Biochemist: The target is the FAD-binding PCMH-type domain of bovine xanthine dehydrogenase/oxidase: FEGERVTWIQASTLKELLDLKAQHPEAKLVVGNTEIGIEMKFKNQLFPMIICPAWIPELNAVEHGPEGISFGAACALSSVEKTLLEAVAKLPTQKTEVFRGVLEQLRWFAGKQVKSVASLGGNIITASPISDLNPVFMASGTKLTIVSRGTRRTVPMDHTFFPSYRKTLLGPEEILLSIEIPYSRE

The starting minibinder is: MTRREFRRNLRNLFPMIARWEPDASEEFLRRFREARRRFEALPDDSSFRERLRAFRRYLEAARRSQ

Predicted starting complex, target first:
Amino acid sequence: FEGERVTWIQASTLKELLDLKAQHPEAKLVVGNTEIGIEMKFKNQLFPMIICPAWIPELNAVEHGPEGISFGAACALSSVEKTLLEAVAKLPTQKTEVFRGVLEQLRWFAGKQVKSVASLGGNIITASPISDLNPVFMASGTKLTIVSRGTRRTVPMDHTFFPSYRKTLLGPEEILLSIEIPYSRE
Amino acid sequence: MTRREFRRNLRNLFPMIARWEPDASEEFLRRFREARRRFEALPDDSSFRERLRAFRRYLEAARRSQ
């Protein structure tokens, strides 16, 4: 009976995902087997629609840019960790202080298995004030790219993005596309 | 991001985190003030890592008070 009350859709392209969120703003995005975004609270309620975006290329991209390294929101925390370790090994120390701060916070996470199934975007959107990563992201000037059908905006991750406990400024038709972790400098 | 900017931004998180905690206990507030005092005592040229470690000590103490 479980499947009859929940509709699962696998979105294969970013356009398909954004169209689905526009048509079904209540739909939840699920990345990984055990997590459903920031609203996985079963209090005698069924989620009417779940969208699985894990195979969308833009949500898994890792891009090295002039200002920092950008990660798609579906990237596993283990992939973020690996990328940052490689960057620390290759780049001058003064450019990697933020990366080393994120890496230190990742050591607080429960075992390696949690990091391999938890997504960067899902962790951020949980919006916990004692979370392992959000304080470092907020302090470091991390930027978020947010998209909906027809809009794209980049905002800093700061207190305006987290108006209250477990709340974000994401609109109902918006998704978190990517997160840019900046280089440090003198 | 410079060290000065990181220090300023991390310092500004202390009052924001206090507002995020829904029902801050007296134990939490006491540990929060102690951690903030220690954070503010760091030298002006402390690294990201040193400041983050001082900040993390506060988060760890807050978790234990729950």

Structural biologist: All structures and outcomes here come from computation, not experiment.

Biochemist: Should I expect the binder swaps T2->E, M16->V, W20->F and F48->M to boost binding?

Structural biologist: No, expect no change, so the starting design remains the parent. E2 gains a salt bridge to target R185 but sits near the like charge of E186. In helix 1, V16 loses target M138, and F20 trades target F162 for P163 and S164. M48 keeps the old contacts. Gains and losses may cancel.

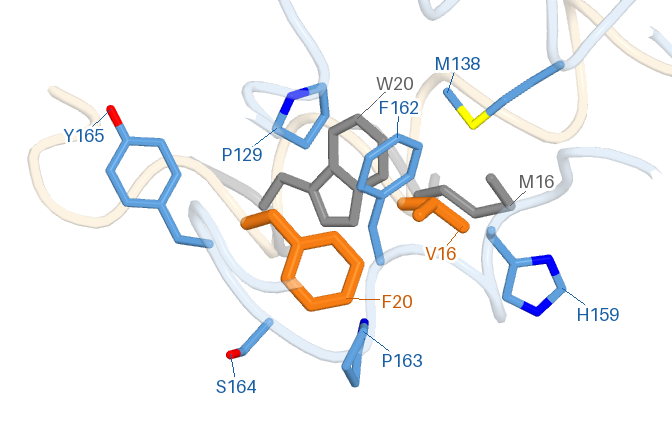
W20->F and M16->V near target P129, M138, H159 and F162, with old side chains gray, new ones orange and target residues blue. Each close-up shows one of several predicted models, with close polar atoms joined by dashes; the text goes by what most predictions agree on, which may be fewer bonds.

Biochemist: How do M1->V, W20->M and R63->Q compare with the parent?

Structural biologist: They probably match it, and aren't kept. V1 loses contact with target V98 and a backbone hydrogen bond to Y183. M20 still rests against target P129 and F162. In helix 3, Q63 gives up arginine's bonds to target I130 and D132.

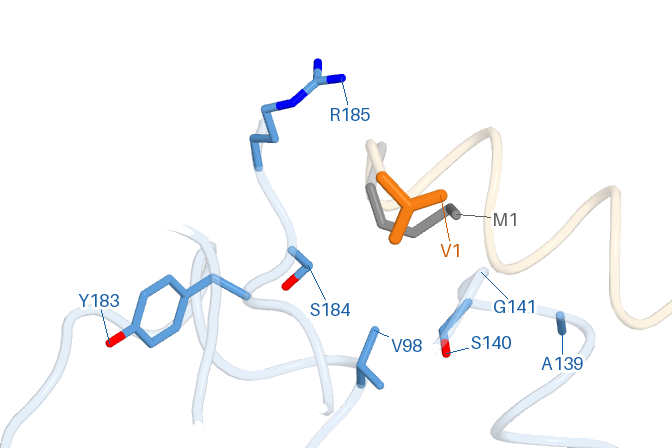
M1->V beside target V98, S140, Y183 and R185.

Biochemist: Is L13->V harmful or helpful to the complex?

Structural biologist: Slightly helpful, by prediction, and it becomes the parent. This helix 1 leucine touches target P135 and M138, while the shorter valine reaches only M138. Losing a contact doesn't explain the gain.

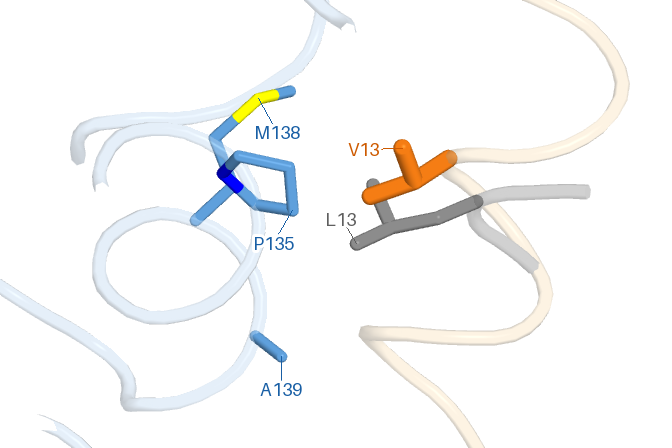
L13->V facing target P135, M138 and A139.

Biochemist: Should I expect a boost from R63->Q alone?

Structural biologist: No, expect no change, and the parent stays. Glutamine loses the salt bridge to target D132, keeps the hydrogen bond to the I130 backbone and adds one to W108. A positive charge seems dispensable here.

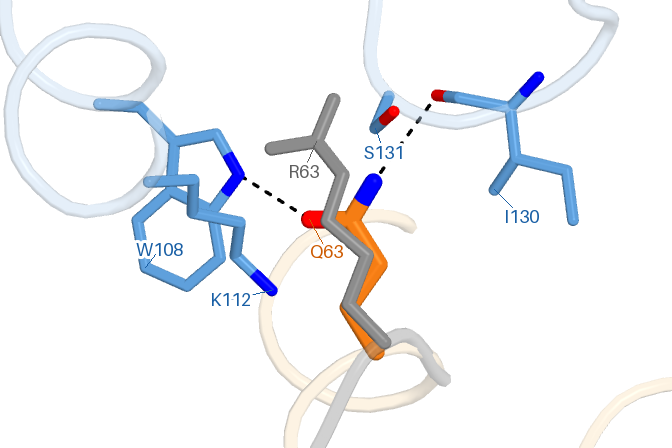
R63->Q near target W108 and I130, with the old binder laid onto the new pose.

Biochemist: Evaluate M1->V, F28->I, R49->L and R63->Q against the parent.

Structural biologist: They probably outperform it, and all four carry forward. V1 loses target V98 but keeps its backbone bonds to Y183 and R185. Position 28, in helix 2, has no lasting target contact either way. In helix 3, L49 lies against target E104, replacing arginine's salt bridge, and Q63 holds the target's I130 backbone. Since the swaps at 1 and 63 appear in earlier neutral rounds, I suspect 28 or 49, but neither is isolated.

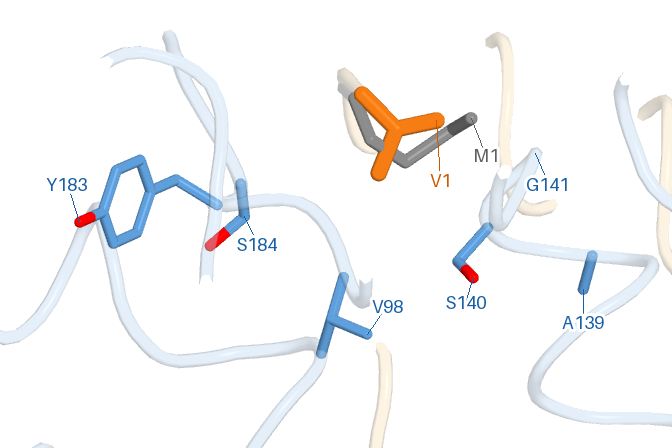
M1->V among target V98, S140 and Y183.

Biochemist: Are R3->H, W20->M and F48->Y harmful or helpful?

Structural biologist: Harmful in the prediction, so they're dropped. H3 loses the salt bridge to target E97, and Y48 loses a backbone hydrogen bond to that same residue. M20 keeps target P129 and Y165 but not F162 or S164. A looser hold around E97 may be responsible, though no single swap can be blamed.

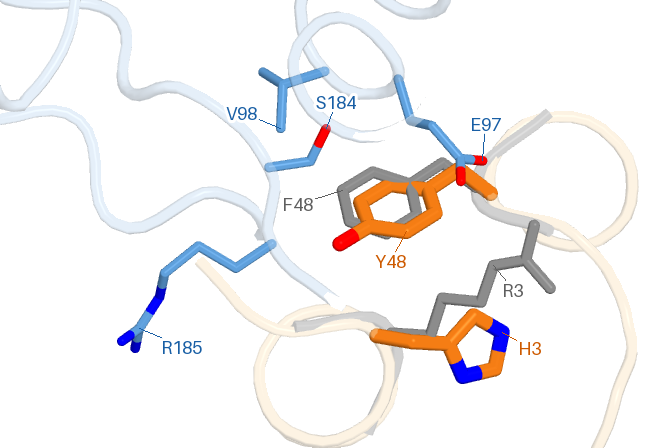
F48->Y and R3->H around target E97, V98, S184 and R185.

Biochemist: Should V1->K, F6->E, L10->I and A62->V boost binding?

Structural biologist: No, expect a large decline, and the parent stays. The variant can't be placed reliably on the target, so its contacts are unknown. In the parent, V1 touches target S140, F6 and L10 cover target A139, and A62 only grazes target I130. Burying charge is costly, so glutamate at 6 is a plausible culprit, but the other swaps could contribute.

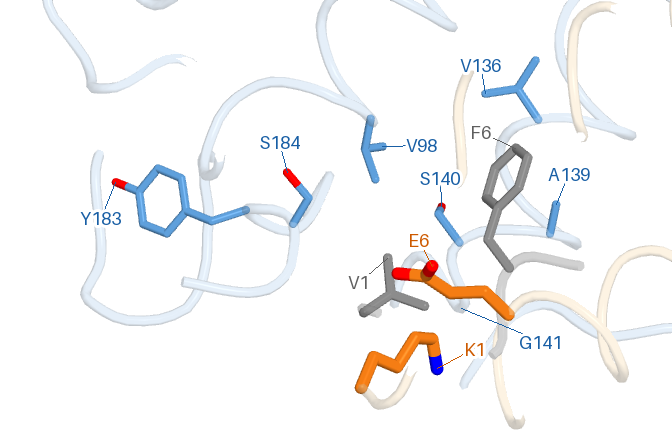
V1->K and F6->E with target V136, A139, S140 and Y183.

Biochemist: How do E21->F, F48->I and R51->Q measure up to the parent?

Structural biologist: They probably outperform it by a wide margin, giving a new parent. In the loop after helix 1, glutamate hardly reaches target I130, whereas F21 settles against it. In helix 3, the smaller I48 keeps the backbone bond to target E97 while releasing V98 and S184. Position 51 makes no consistent contact before or after. Covering the hydrophobic I130 with a ring is an appealing explanation, but the credit belongs to the set.

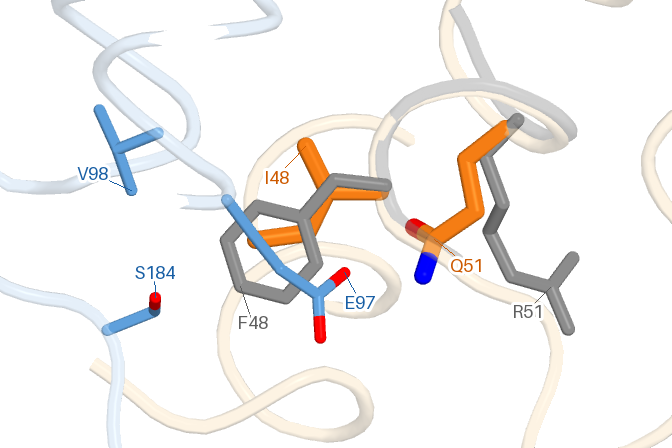
F48->I and R51->Q with target E97, V98 and S184.

Biochemist: Do N12->Q, F21->I and E60->D help or harm?

Structural biologist: Neither; they're predicted to be roughly neutral and aren't kept. Q12 eases away from target H159, I21 loses target I130, and D60 loses a faint touch on target W108. New bonds from binder R56 and Q63 to target D132 may compensate, or F21 may matter less than its contact suggests.

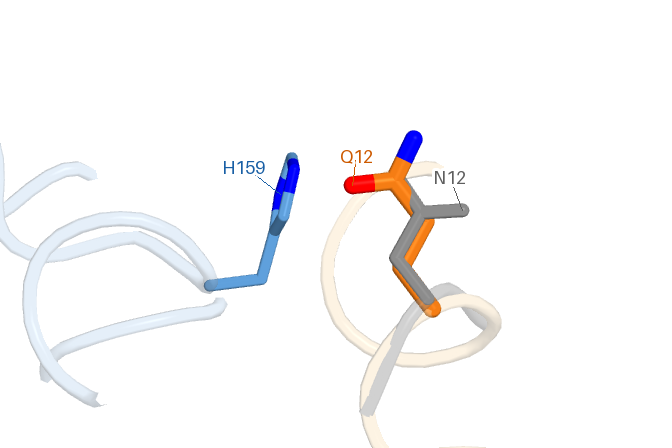
N12->Q beside target H159.

Biochemist: Should I expect tighter binding from V13->I, W20->M and E60->R?

Structural biologist: No, expect no change, so the parent stands. I13 reaches target P135 as well as M138, M20 trades target S164 for I130, and R60 leans on target W108. The added contacts bring no evident benefit.

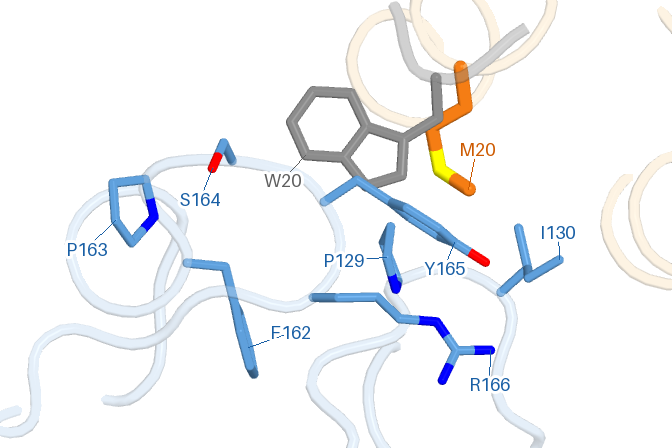
W20->M near target P129, I130, S164 and Y165.

Biochemist: Evaluate E60->R on its own.

Structural biologist: It probably matches the parent, which stays. Glutamate only brushes target W108, while arginine extends from helix 3 to lie against it and form a salt bridge with target D132. Perhaps competition from water leaves that pairing worth little.

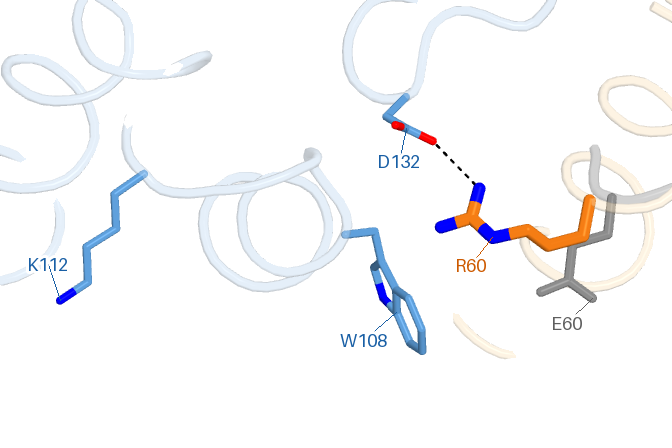
E60->R with target W108, K112 and D132.

Biochemist: Is W20->L harmful or helpful?

Structural biologist: Roughly neutral as modelled, and it isn't adopted. Leucine keeps target P129 and Y165 and loses S164. This patch apparently doesn't require a large aromatic ring.

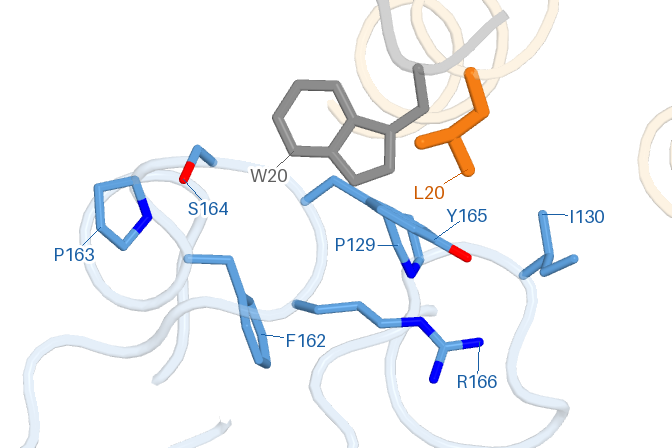
W20->L facing target P129, S164 and Y165.

Biochemist: Is R3->K likely to boost binding?

Structural biologist: No, expect about the same, and R3 stays. Arginine, at the start of helix 1, forms a salt bridge with target E97, while lysine finds no stable partner despite its charge. That bridge therefore seems dispensable, and its loss alone is unlikely to explain the decline in the round containing R3->H.

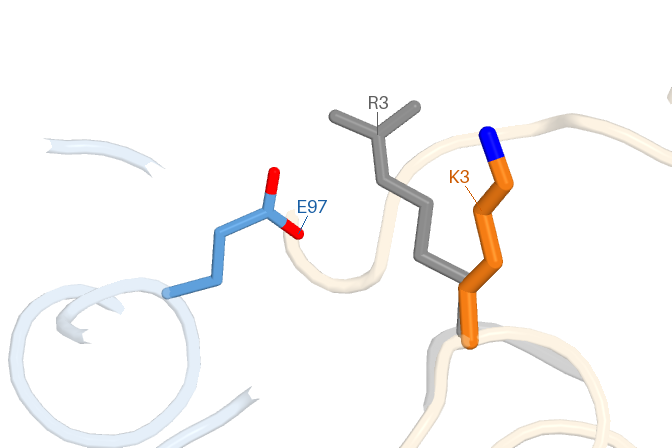
R3->K beside target E97.

Biochemist: How do R4->A, P15->D, W20->E and E60->R compare with the parent?

Structural biologist: They probably match it, and aren't carried forward. Positions 4 and 15 have no persistent target contact in either form. E20 loses target P129 but touches S164 and hydrogen-bonds to the Y165 backbone, while R60 again meets target W108. The new polar bond may be why position 20 tolerates a charge.

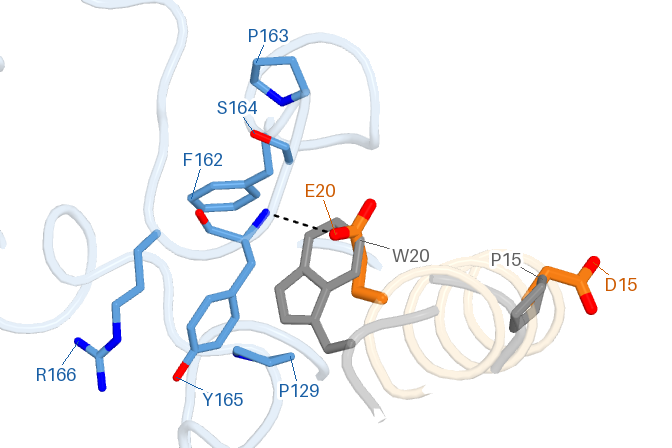
W20->E and P15->D with target P129, S164 and Y165.

Biochemist: Which design comes out best overall?

Structural biologist: The parent from round eight, predicted to be far better than the start. It carries M1->V, L13->V, E21->F, F28->I, F48->I, R49->L, R51->Q and R63->Q: VTRREFRRNLRNVFPMIARWFPDASEEILRRFREARRRFEALPDDSSILEQLRAFRRYLEAAQRSQ

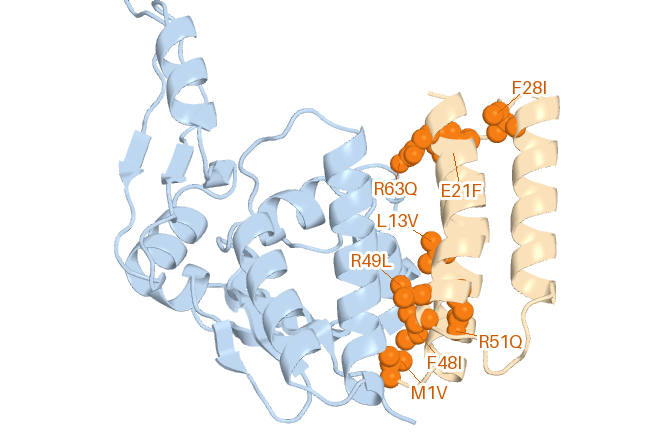
The final complex, with the target pale blue, the binder pale orange and side chains that differ from the start as orange spheres.

Biochemist: So what does this target want from a binder?

Structural biologist: The predictions favor a largely hydrophobic face on helices 1 and 3. Binder F6, L10, V13, L52 and F55 cover the target helix bearing P135, V136, M138 and A139. Binder M16, I17, W20, F21 and L59 cover the target loop at P129 and I130. Around them, the V1 backbone pairs with target Y183 and R185, and binder N9, R53, R56 and Q63 supply polar bonds. Several of these positions are never varied, so their importance is inferred from structure.

The predictions slightly favor valine over leucine at binder position 13. The larger gains come from sets that include phenylalanine at 21, aliphatic side chains at 48 and 49, and swaps outside the contact surface at 28 and 51. Position 20 is tolerant, and salt bridges from 3, 60 or 63 seem to add little. The predictions disfavor the set with histidine at 3 and tyrosine at 48, and above all the set that puts charges at 1 and 6, beside target A139 and S140.